Q: The target is ribonuclease H from Clostridiaceae: MAKYYAVINGHSIKEGILTSWDACKKEVTGAKGVIYKSFPTQEEAREFLRLHGKDVPSKETKSNKEKNQEKPAEVSAEISSISEATIYVDGSYELSTGRYAYGMVVVEHGEEVASFKEARQGEYSAMRNVAGEVLGAMKAMTYAKEQGYQKLTLYFDYQGIESWALGTWKRNNTLTQGYHEFYQNMKKDITIKFMKVKGHSGDRFNDRADELSKSAFHS

The starting design is an 86-residue minibinder: MEELSPEEALYRMAKHFDRLLLMFESEGRDSEKLVELYRRFLRGGRRAEELIEEAIEYLRNMPIVDVEEEEALESFERALERLRRQ

Co-folded model of the target and the binder:
């Protein structure tokens, strides 16, 4: 159950370790240049900060003398009792072919446990990488529902994913209108929390989703 | 952290142009200048620095700055800085 969230460039902290997801989420959501990851031990979190931080805590020598056993049952039981998925999505566009793609990373206990990618071409190619971002969001919601989750925390790096779903942005084309309707139906079955992150800011899983979306073009 | 390749910088700029264009349209804002800048960006050419400077000035002169505009501005400023170093 104990988790250590290493955070770099959070809203109120430059570098630090948090022991609560709620605290970590508040620090990382929407923060410029933020990087974070959870670990079962404090030493692993400190090592992460040394490898990805600039000056801190570079004075600590590596030590892994903490309990390294994530209690899968204990953490799983907490996750199972709230049935929450954590998923990162991003989109990309290949100008030479007019294809768009999504990348999706499913995260548990600070680690990637599943990943998906798909390239498409068609009517929505005119929306370029935003089409990929919307497709990724819909795929994440579908995945969470099909896996039996009751809650989804969806991480994305384009505000339209949240604003079109909630209806705070006008929907001027069939893609965004369809996405809004899709969300309205999906929220009947699963609670979705939208968490914007800054793209290309060193967020590990956002960067991974971006890489997946680009690699989808390589068949 | 690491310096971006010129190719990655251009890719990110294109991504931000797409995001801004759709945001402007979703908010009912006039996107004519943004479309013009993006078309020139896609054509490329030897005047990349002038185009990027024009885009930066356009974004800086906006009365309200959303997070998407801030991220785009940062991306464009980084791209300009890299081009000037070459």
């Amino acid at each position: 159950m104990a988790k250590y969230y290493a955070v770099i460039n959070g809203h109120s902290i430059k570098e630090g370790i948090l022991t609560s997801w709620d605290a970590c989420k508040k620090e990382v959501t929407g923060a410029k240049g933020v990087i974070y990851k959870s670990f079962p031990t404090q030493e692993e979190a400190r090592e992460f900060l040394r490898l990805h931080g600039k000056d801190v805590p570079s004075k600590e020598t590596k030590s892994n003398k903490e309990k390294n056993q994530e209690k899968p049952a204990e953490v799983s039981a907490e996750i199972s009792s709230i049935s929450e998925a954590t998923i990162y999505v991003d989109g990309s566009y290949e100008l030479s072919t007019g294809r768009y793609a999504y990348g999706m990373v499913v995260v548990e206990h600070g680690e990637e446990v599943a990943s998906f990618k798909e390239a498409r071409q068609g009517e929505y190619s005119a929306m370029r990488n935003v089409a990929g971002e919307v497709l990724g969001a819909m795929k994440a919601m579908t995945y969470a529902k099909e896996q039996g989750y009751q809650k989804l925390t969806l991480y994305f790096d384009y505000q339209g994913i949240e604003s079109w779903a909630l209806g705070t942005w006008k929907r001027n084309n069939t893609l965004t209108q369809g996405y809004h309707e899709f969300y309205q139906n999906m929220k009947k079955d699963i609670t979705i929390k939208f968490m914007k992150v800054k793209g290309h800011s060193g967020d590990r899983f956002n960067d991974r989703a971006d890489e997946l979306s680009k690699s989808a073009f390589h068949s | 952290m690491e310096e971006l390749s010129p190719e990655e910088a251009l890719y990110r700029m294109a991504k931000h142009f797409d995001r801004l264009l759709l945001m402007f349209e979703s908010e009912g804002r006039d996107s004519e200048k943004l479309v013009e800048l993006y078309r020139r960006f896609l054509r490329g050419g030897r005047r990349a620095e002038e185009l990027i400077e024009e885009a930066i000035e356009y974004l800086r002169n906006m009365p309200i700055v959303d997070v998407e505009e801030e991220e785009a501005l940062e991306s464009f400023e980084r791209a300009l800085e890299r081009l000037r170093r070459q």

How does it sit?

A: Binder helix 1 directs K15 and R19 into the target's acidic cluster of D90, E133, D157 and D210, while binder L22, M23 and S26 meet the patch around target W164 and W169. Glutamates on helix 4 pair with target K196 and K198. All structures and binding outcomes here come from computation, not experiment.

Q: What does the first step, K15→H/E74→W, do?

A: It is predicted to destabilize the complex greatly. Histidine, shorter and mostly neutral, loses the lysine's salt bridges to target D90 and D210. Binder W74 rests against target H200 instead of pairing with K198, and the binder shifts. Lost charge pairing at either site could be responsible.

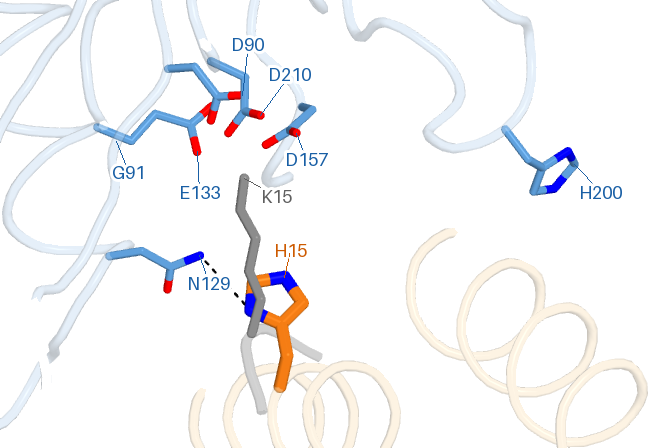
K15→H near target D90, N129 and D210, with the old side chain gray, the new one orange and target residues blue. Each close-up shows one of several predicted models, with close polar atoms joined by dashes; the text goes by what most predictions agree on, which may be fewer bonds.

Q: And Y11→W/D18→S?

A: Strong destabilization is predicted. The tryptophan keeps target K214 and adds S92, but the short serine only grazes target R128 and N129, where aspartate made contact and a hydrogen bond. The larger ring apparently cannot compensate, or is itself unwelcome.

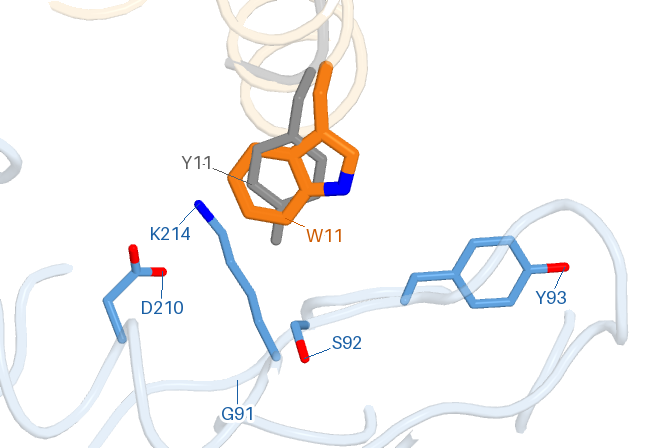
Y11→W beside target S92 and K214.

Q: What about E68→A/E70→K on helix 4?

A: This is predicted to destabilize the complex severely, leaving no reliable binding arrangement. Binder E68 had engaged target Y158, Q159 and K196, whereas E70 had no lasting partner. Removing E68's interactions is a plausible cause, though the charge reversal may contribute.

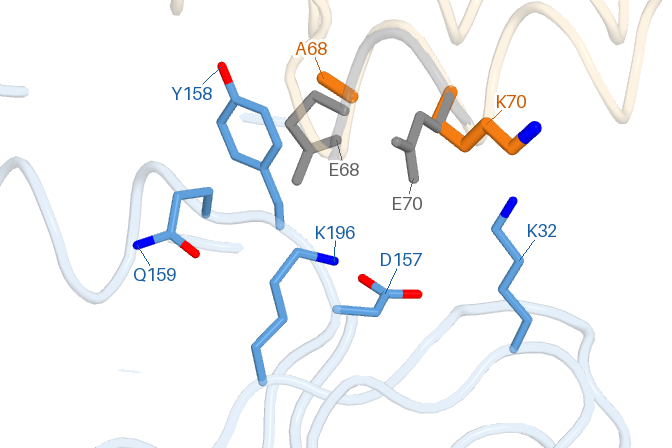
E68→A/E70→K overlaid on the earlier pose, near target Y158, Q159 and K196.

Q: How does D18→T/R19→H fare?

A: The complex is predicted to be less stable. Binder R19 formed salt bridges with target D90, E133 and D157; histidine keeps none, though it hydrogen-bonds to target N129. Threonine touches target M127 and R128 but lacks aspartate's bond to N129. The binder moves, perhaps because the acidic cluster has lost a counterion.

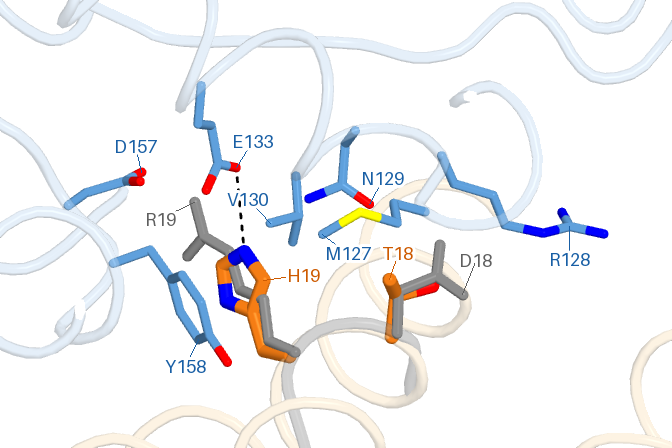
D18→T/R19→H near target R128, E133 and D157, with the old binder overlaid on the new pose.

Q: What happens with R12→Y/D66→E?

A: It is predicted to stabilize the complex and becomes the current lead. Binder R12 engaged only target H200; tyrosine lies against H200 and D210 and hydrogen-bonds to D210 and K214. Binder E8 loses both its repulsive approach to target D210 and its salt bridge to K214. Loop residue E66 merely brushes target S38, so the tyrosine seems the likelier contributor, though neither substitution is tested alone.

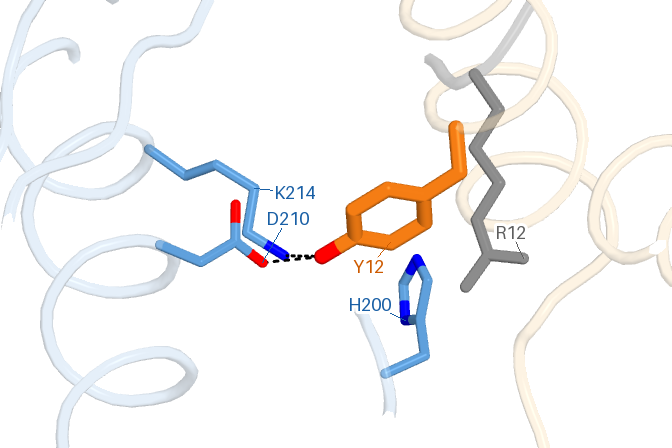
R12→Y among target H200, D210 and K214.

Q: And E2→R/E27→L on that lead?

A: Further stabilization is predicted, and both substitutions carry forward. The contacts do not explain it: binder position 2 has no consistent partner, and position 27 only skims target W169 before and after.

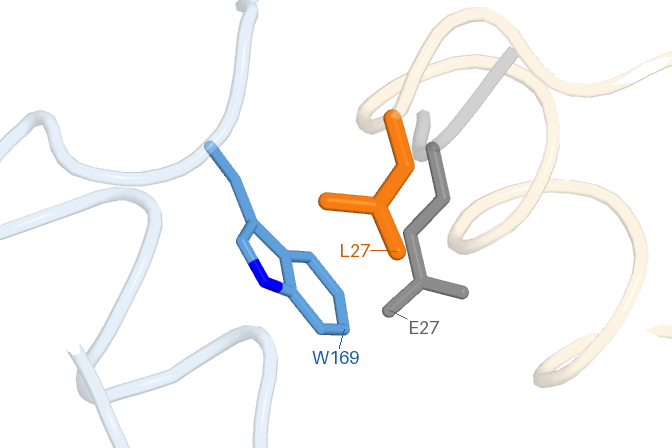
E27→L beside target W169.

Q: What comes of Y12→L/S26→Y?

A: A large predicted loss of stability, with no dependable placement of the binder. Leucine cannot make Y12's hydrogen bonds. Binder S26 had bonded to target W164 and the K170 backbone, a site where a bulky ring may not fit.

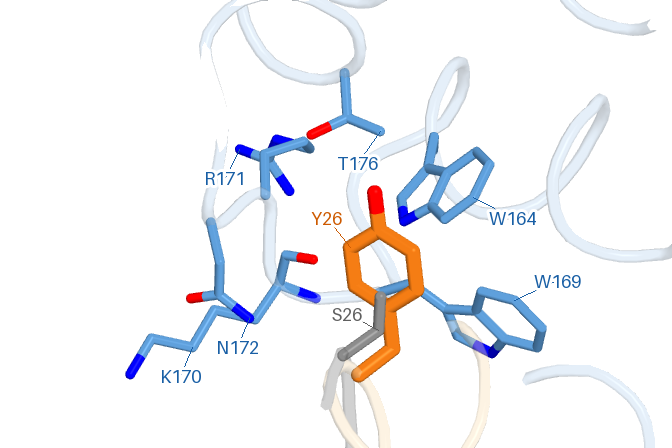
S26→Y overlaid on the earlier pose, near target W164, W169 and K170.

Q: How about Y11→R/E68→D?

A: The pair is predicted to destabilize the complex sharply. Binder Y11 hydrogen-bonds to target N129 in the current lead and leans on K214, while arginine finds no regular partner. Binder D68 retains its bonds to target Q159 and K196 but packs less. Binder K15 also loses its salt bridge to target D210, so the damage may be distributed.

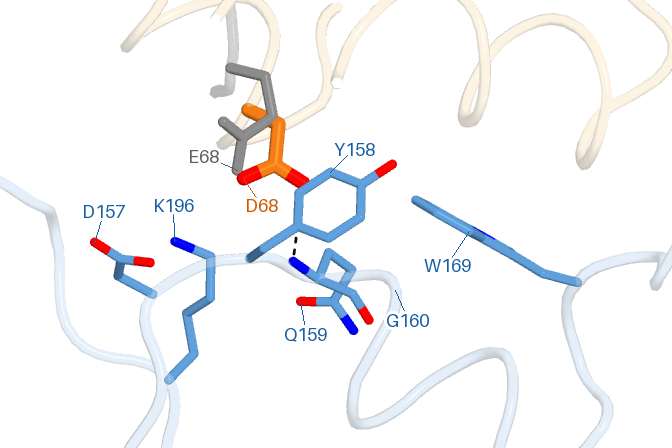
E68→D near target Y158, Q159 and K196.

Q: What does L22→A/R43→A do?

A: This step is predicted to stabilize the complex and gives the new lead. Binder A22 still touches target V130 and W164 but lets go of M127, while binder D18 gains packing and a backbone hydrogen bond at target N129. A smaller side chain may let helix 1 settle better. Position 43, on helix 2, has no steady contact either way, though an indirect effect is possible.

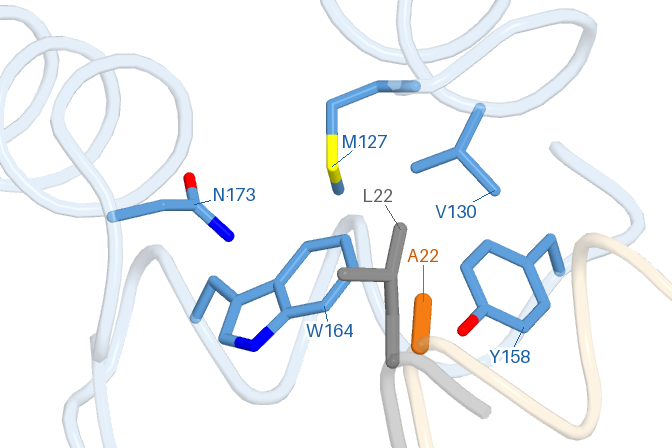
L22→A near target M127, V130 and W164.

Q: And R19→Y/S26→E?

A: Marked destabilization is predicted, despite plentiful contacts. Tyrosine hydrogen-bonds to target E133 and D157, but arginine's salt bridges are gone. Glutamate keeps a bond to target W164 while bringing charge against the tryptophans. Neutral hydrogen bonds are probably a poor replacement for positive charge in the acidic cluster.

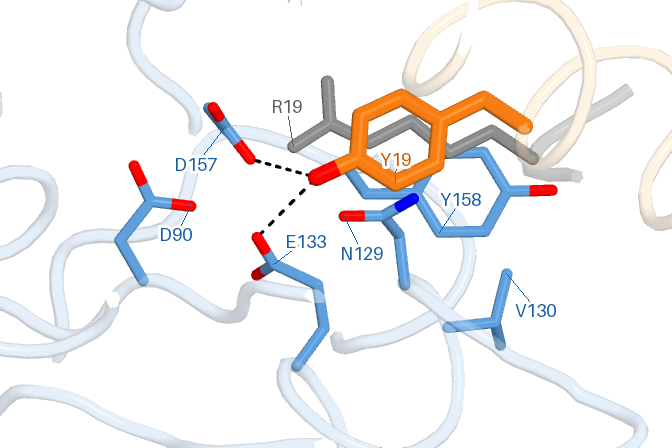
R19→Y among target D90, E133, D157 and Y158.

Q: What about K15→E/E66→K?

A: It is predicted to destabilize the complex heavily. Binder position 15 trades its salt bridges for a negative charge near target D90, E133 and D210, and the pose changes, plausibly through repulsion. Binder position 66 loses only faint contacts with target Q159 and W169.

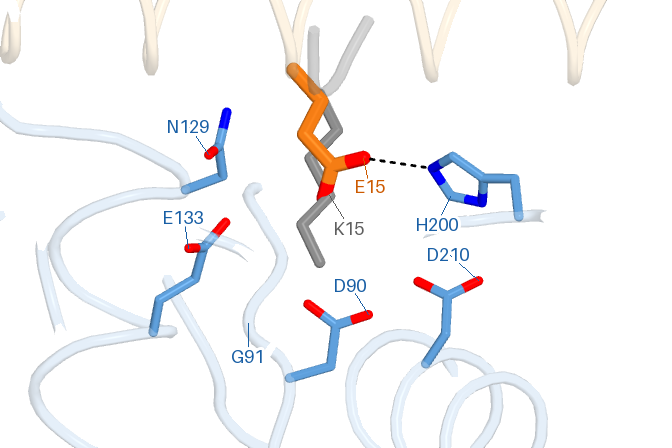
K15→E near target D90, E133 and D210.

Q: How does restoring two starting residues, A22→L/E66→D, turn out?

A: Predicted stability falls. Leucine regains target M127 and aspartate touches target Q159, but binder D18 gives up its added contacts with target N129. This mirrors the earlier alanine step and supports a small residue at 22, without isolating it.

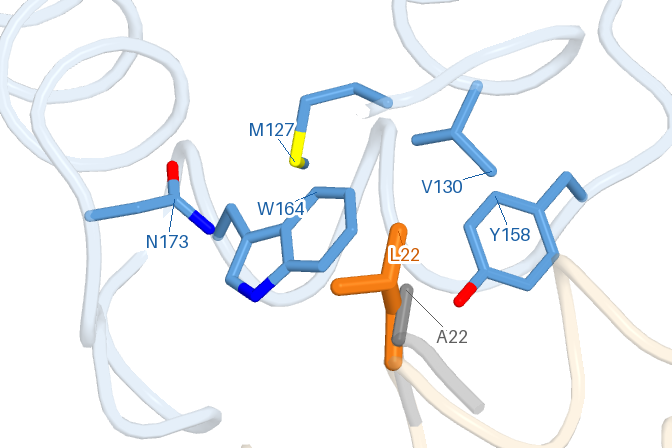
A22→L near target M127, V130 and W164.

Q: And D18→L/E68→D?

A: The complex is predicted to be far less stable, and no trustworthy pose emerges. Leucine cannot supply binder D18's side-chain hydrogen bonds to target N129, and aspartate shortens the reach toward target Q159 and K196. Both steps containing D68 fare badly, but each includes another substitution.

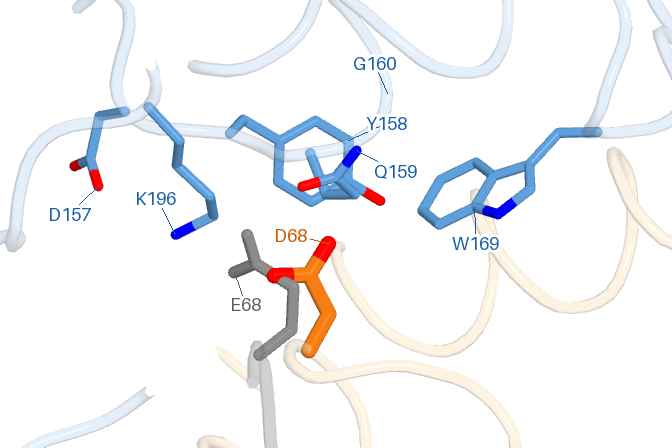
E68→D beside target Y158, Q159 and K196.

Q: What follows from Y12→E/S26→V?

A: Substantial predicted destabilization. Glutamate holds target H200 but loses D210 and K214. Valine sits against target W164 and W169 without serine's hydrogen bonds to W164 and K170. Both substitutions remove a hydroxyl, suggesting that packing alone is insufficient at one or both sites.

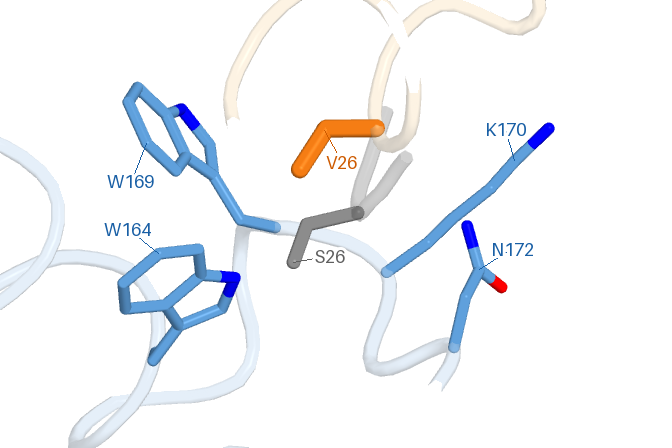
S26→V near target W164, W169 and K170.

Q: How does Y11→F/M23→Y do?

A: It is predicted to destabilize the complex greatly. Phenylalanine stays on target K214 but lacks the hydroxyl for bonding to N129. Binder Y23 contacts target W169 as methionine did and adds a backbone bond to Y158, while binder L27 loses W169. The missing hydroxyl or added bulk could matter, but these modest changes hardly explain so large a drop.

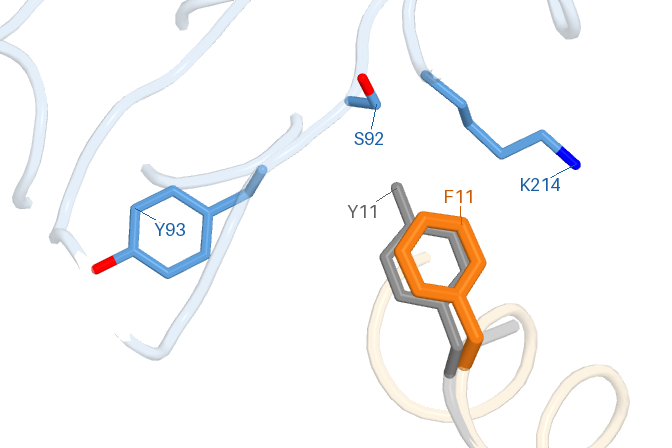
Y11→F near target S92, Y93 and K214, with the old binder overlaid on the new pose.

Q: And D18→E/E71→T?

A: The prediction is a less stable complex. Binder E18 keeps the hydrogen bonds to target N129 but no longer packs there. Threonine loses E71's salt bridge to target K196 and its contact with K198, which may be the greater cost.

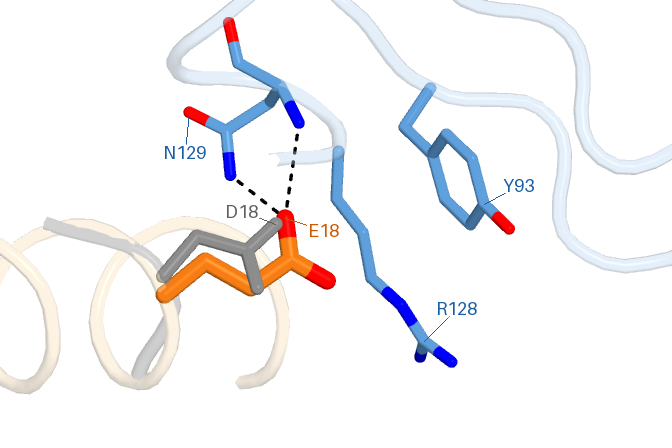
D18→E near target R128 and N129, with the old binder overlaid on the new pose.

Q: Which design is best overall?

A: The lead carrying E2→R/R12→Y/L22→A/E27→L/R43→A/D66→E, predicted to form a far more stable complex than the start, with a confidently modelled interface. Its sequence is: MRELSPEEALYYMAKHFDRLLAMFESLGRDSEKLVELYRRFLAGGRRAEELIEEAIEYLRNMPIVEVEEEEALESFERALERLRRQ

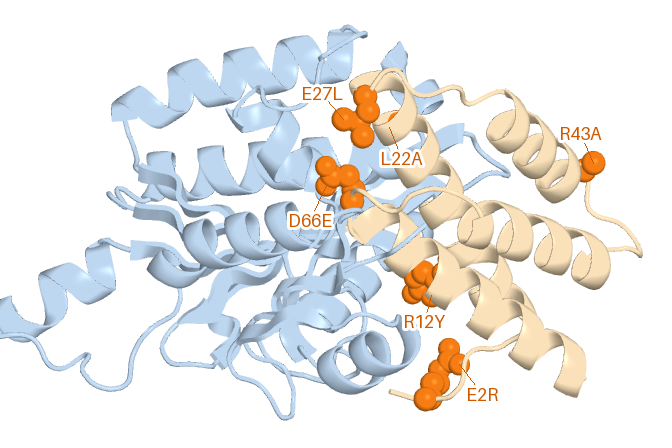
The final complex, with the target pale blue, the binder pale orange and side chains that differ from the start as orange spheres.

Q: What does this target want from a binder?

A: With the caution that substitutions come in pairs, the predictions favor long, positive side chains at binder 15 and 19, facing the acidic cluster. Around them they favor tyrosines at 11 and 12, which both pack and hydrogen-bond, and aspartate at 18 for target N129. Near the target's tryptophans, small residues do best: alanine at 22 and a hydrogen-bonding serine at 26. On helix 4, glutamates at 68, 71 and 74 complement target K196 and K198. The predictions disfavor removing or reversing those charges, stripping the hydroxyls, and adding bulk beside the tryptophans.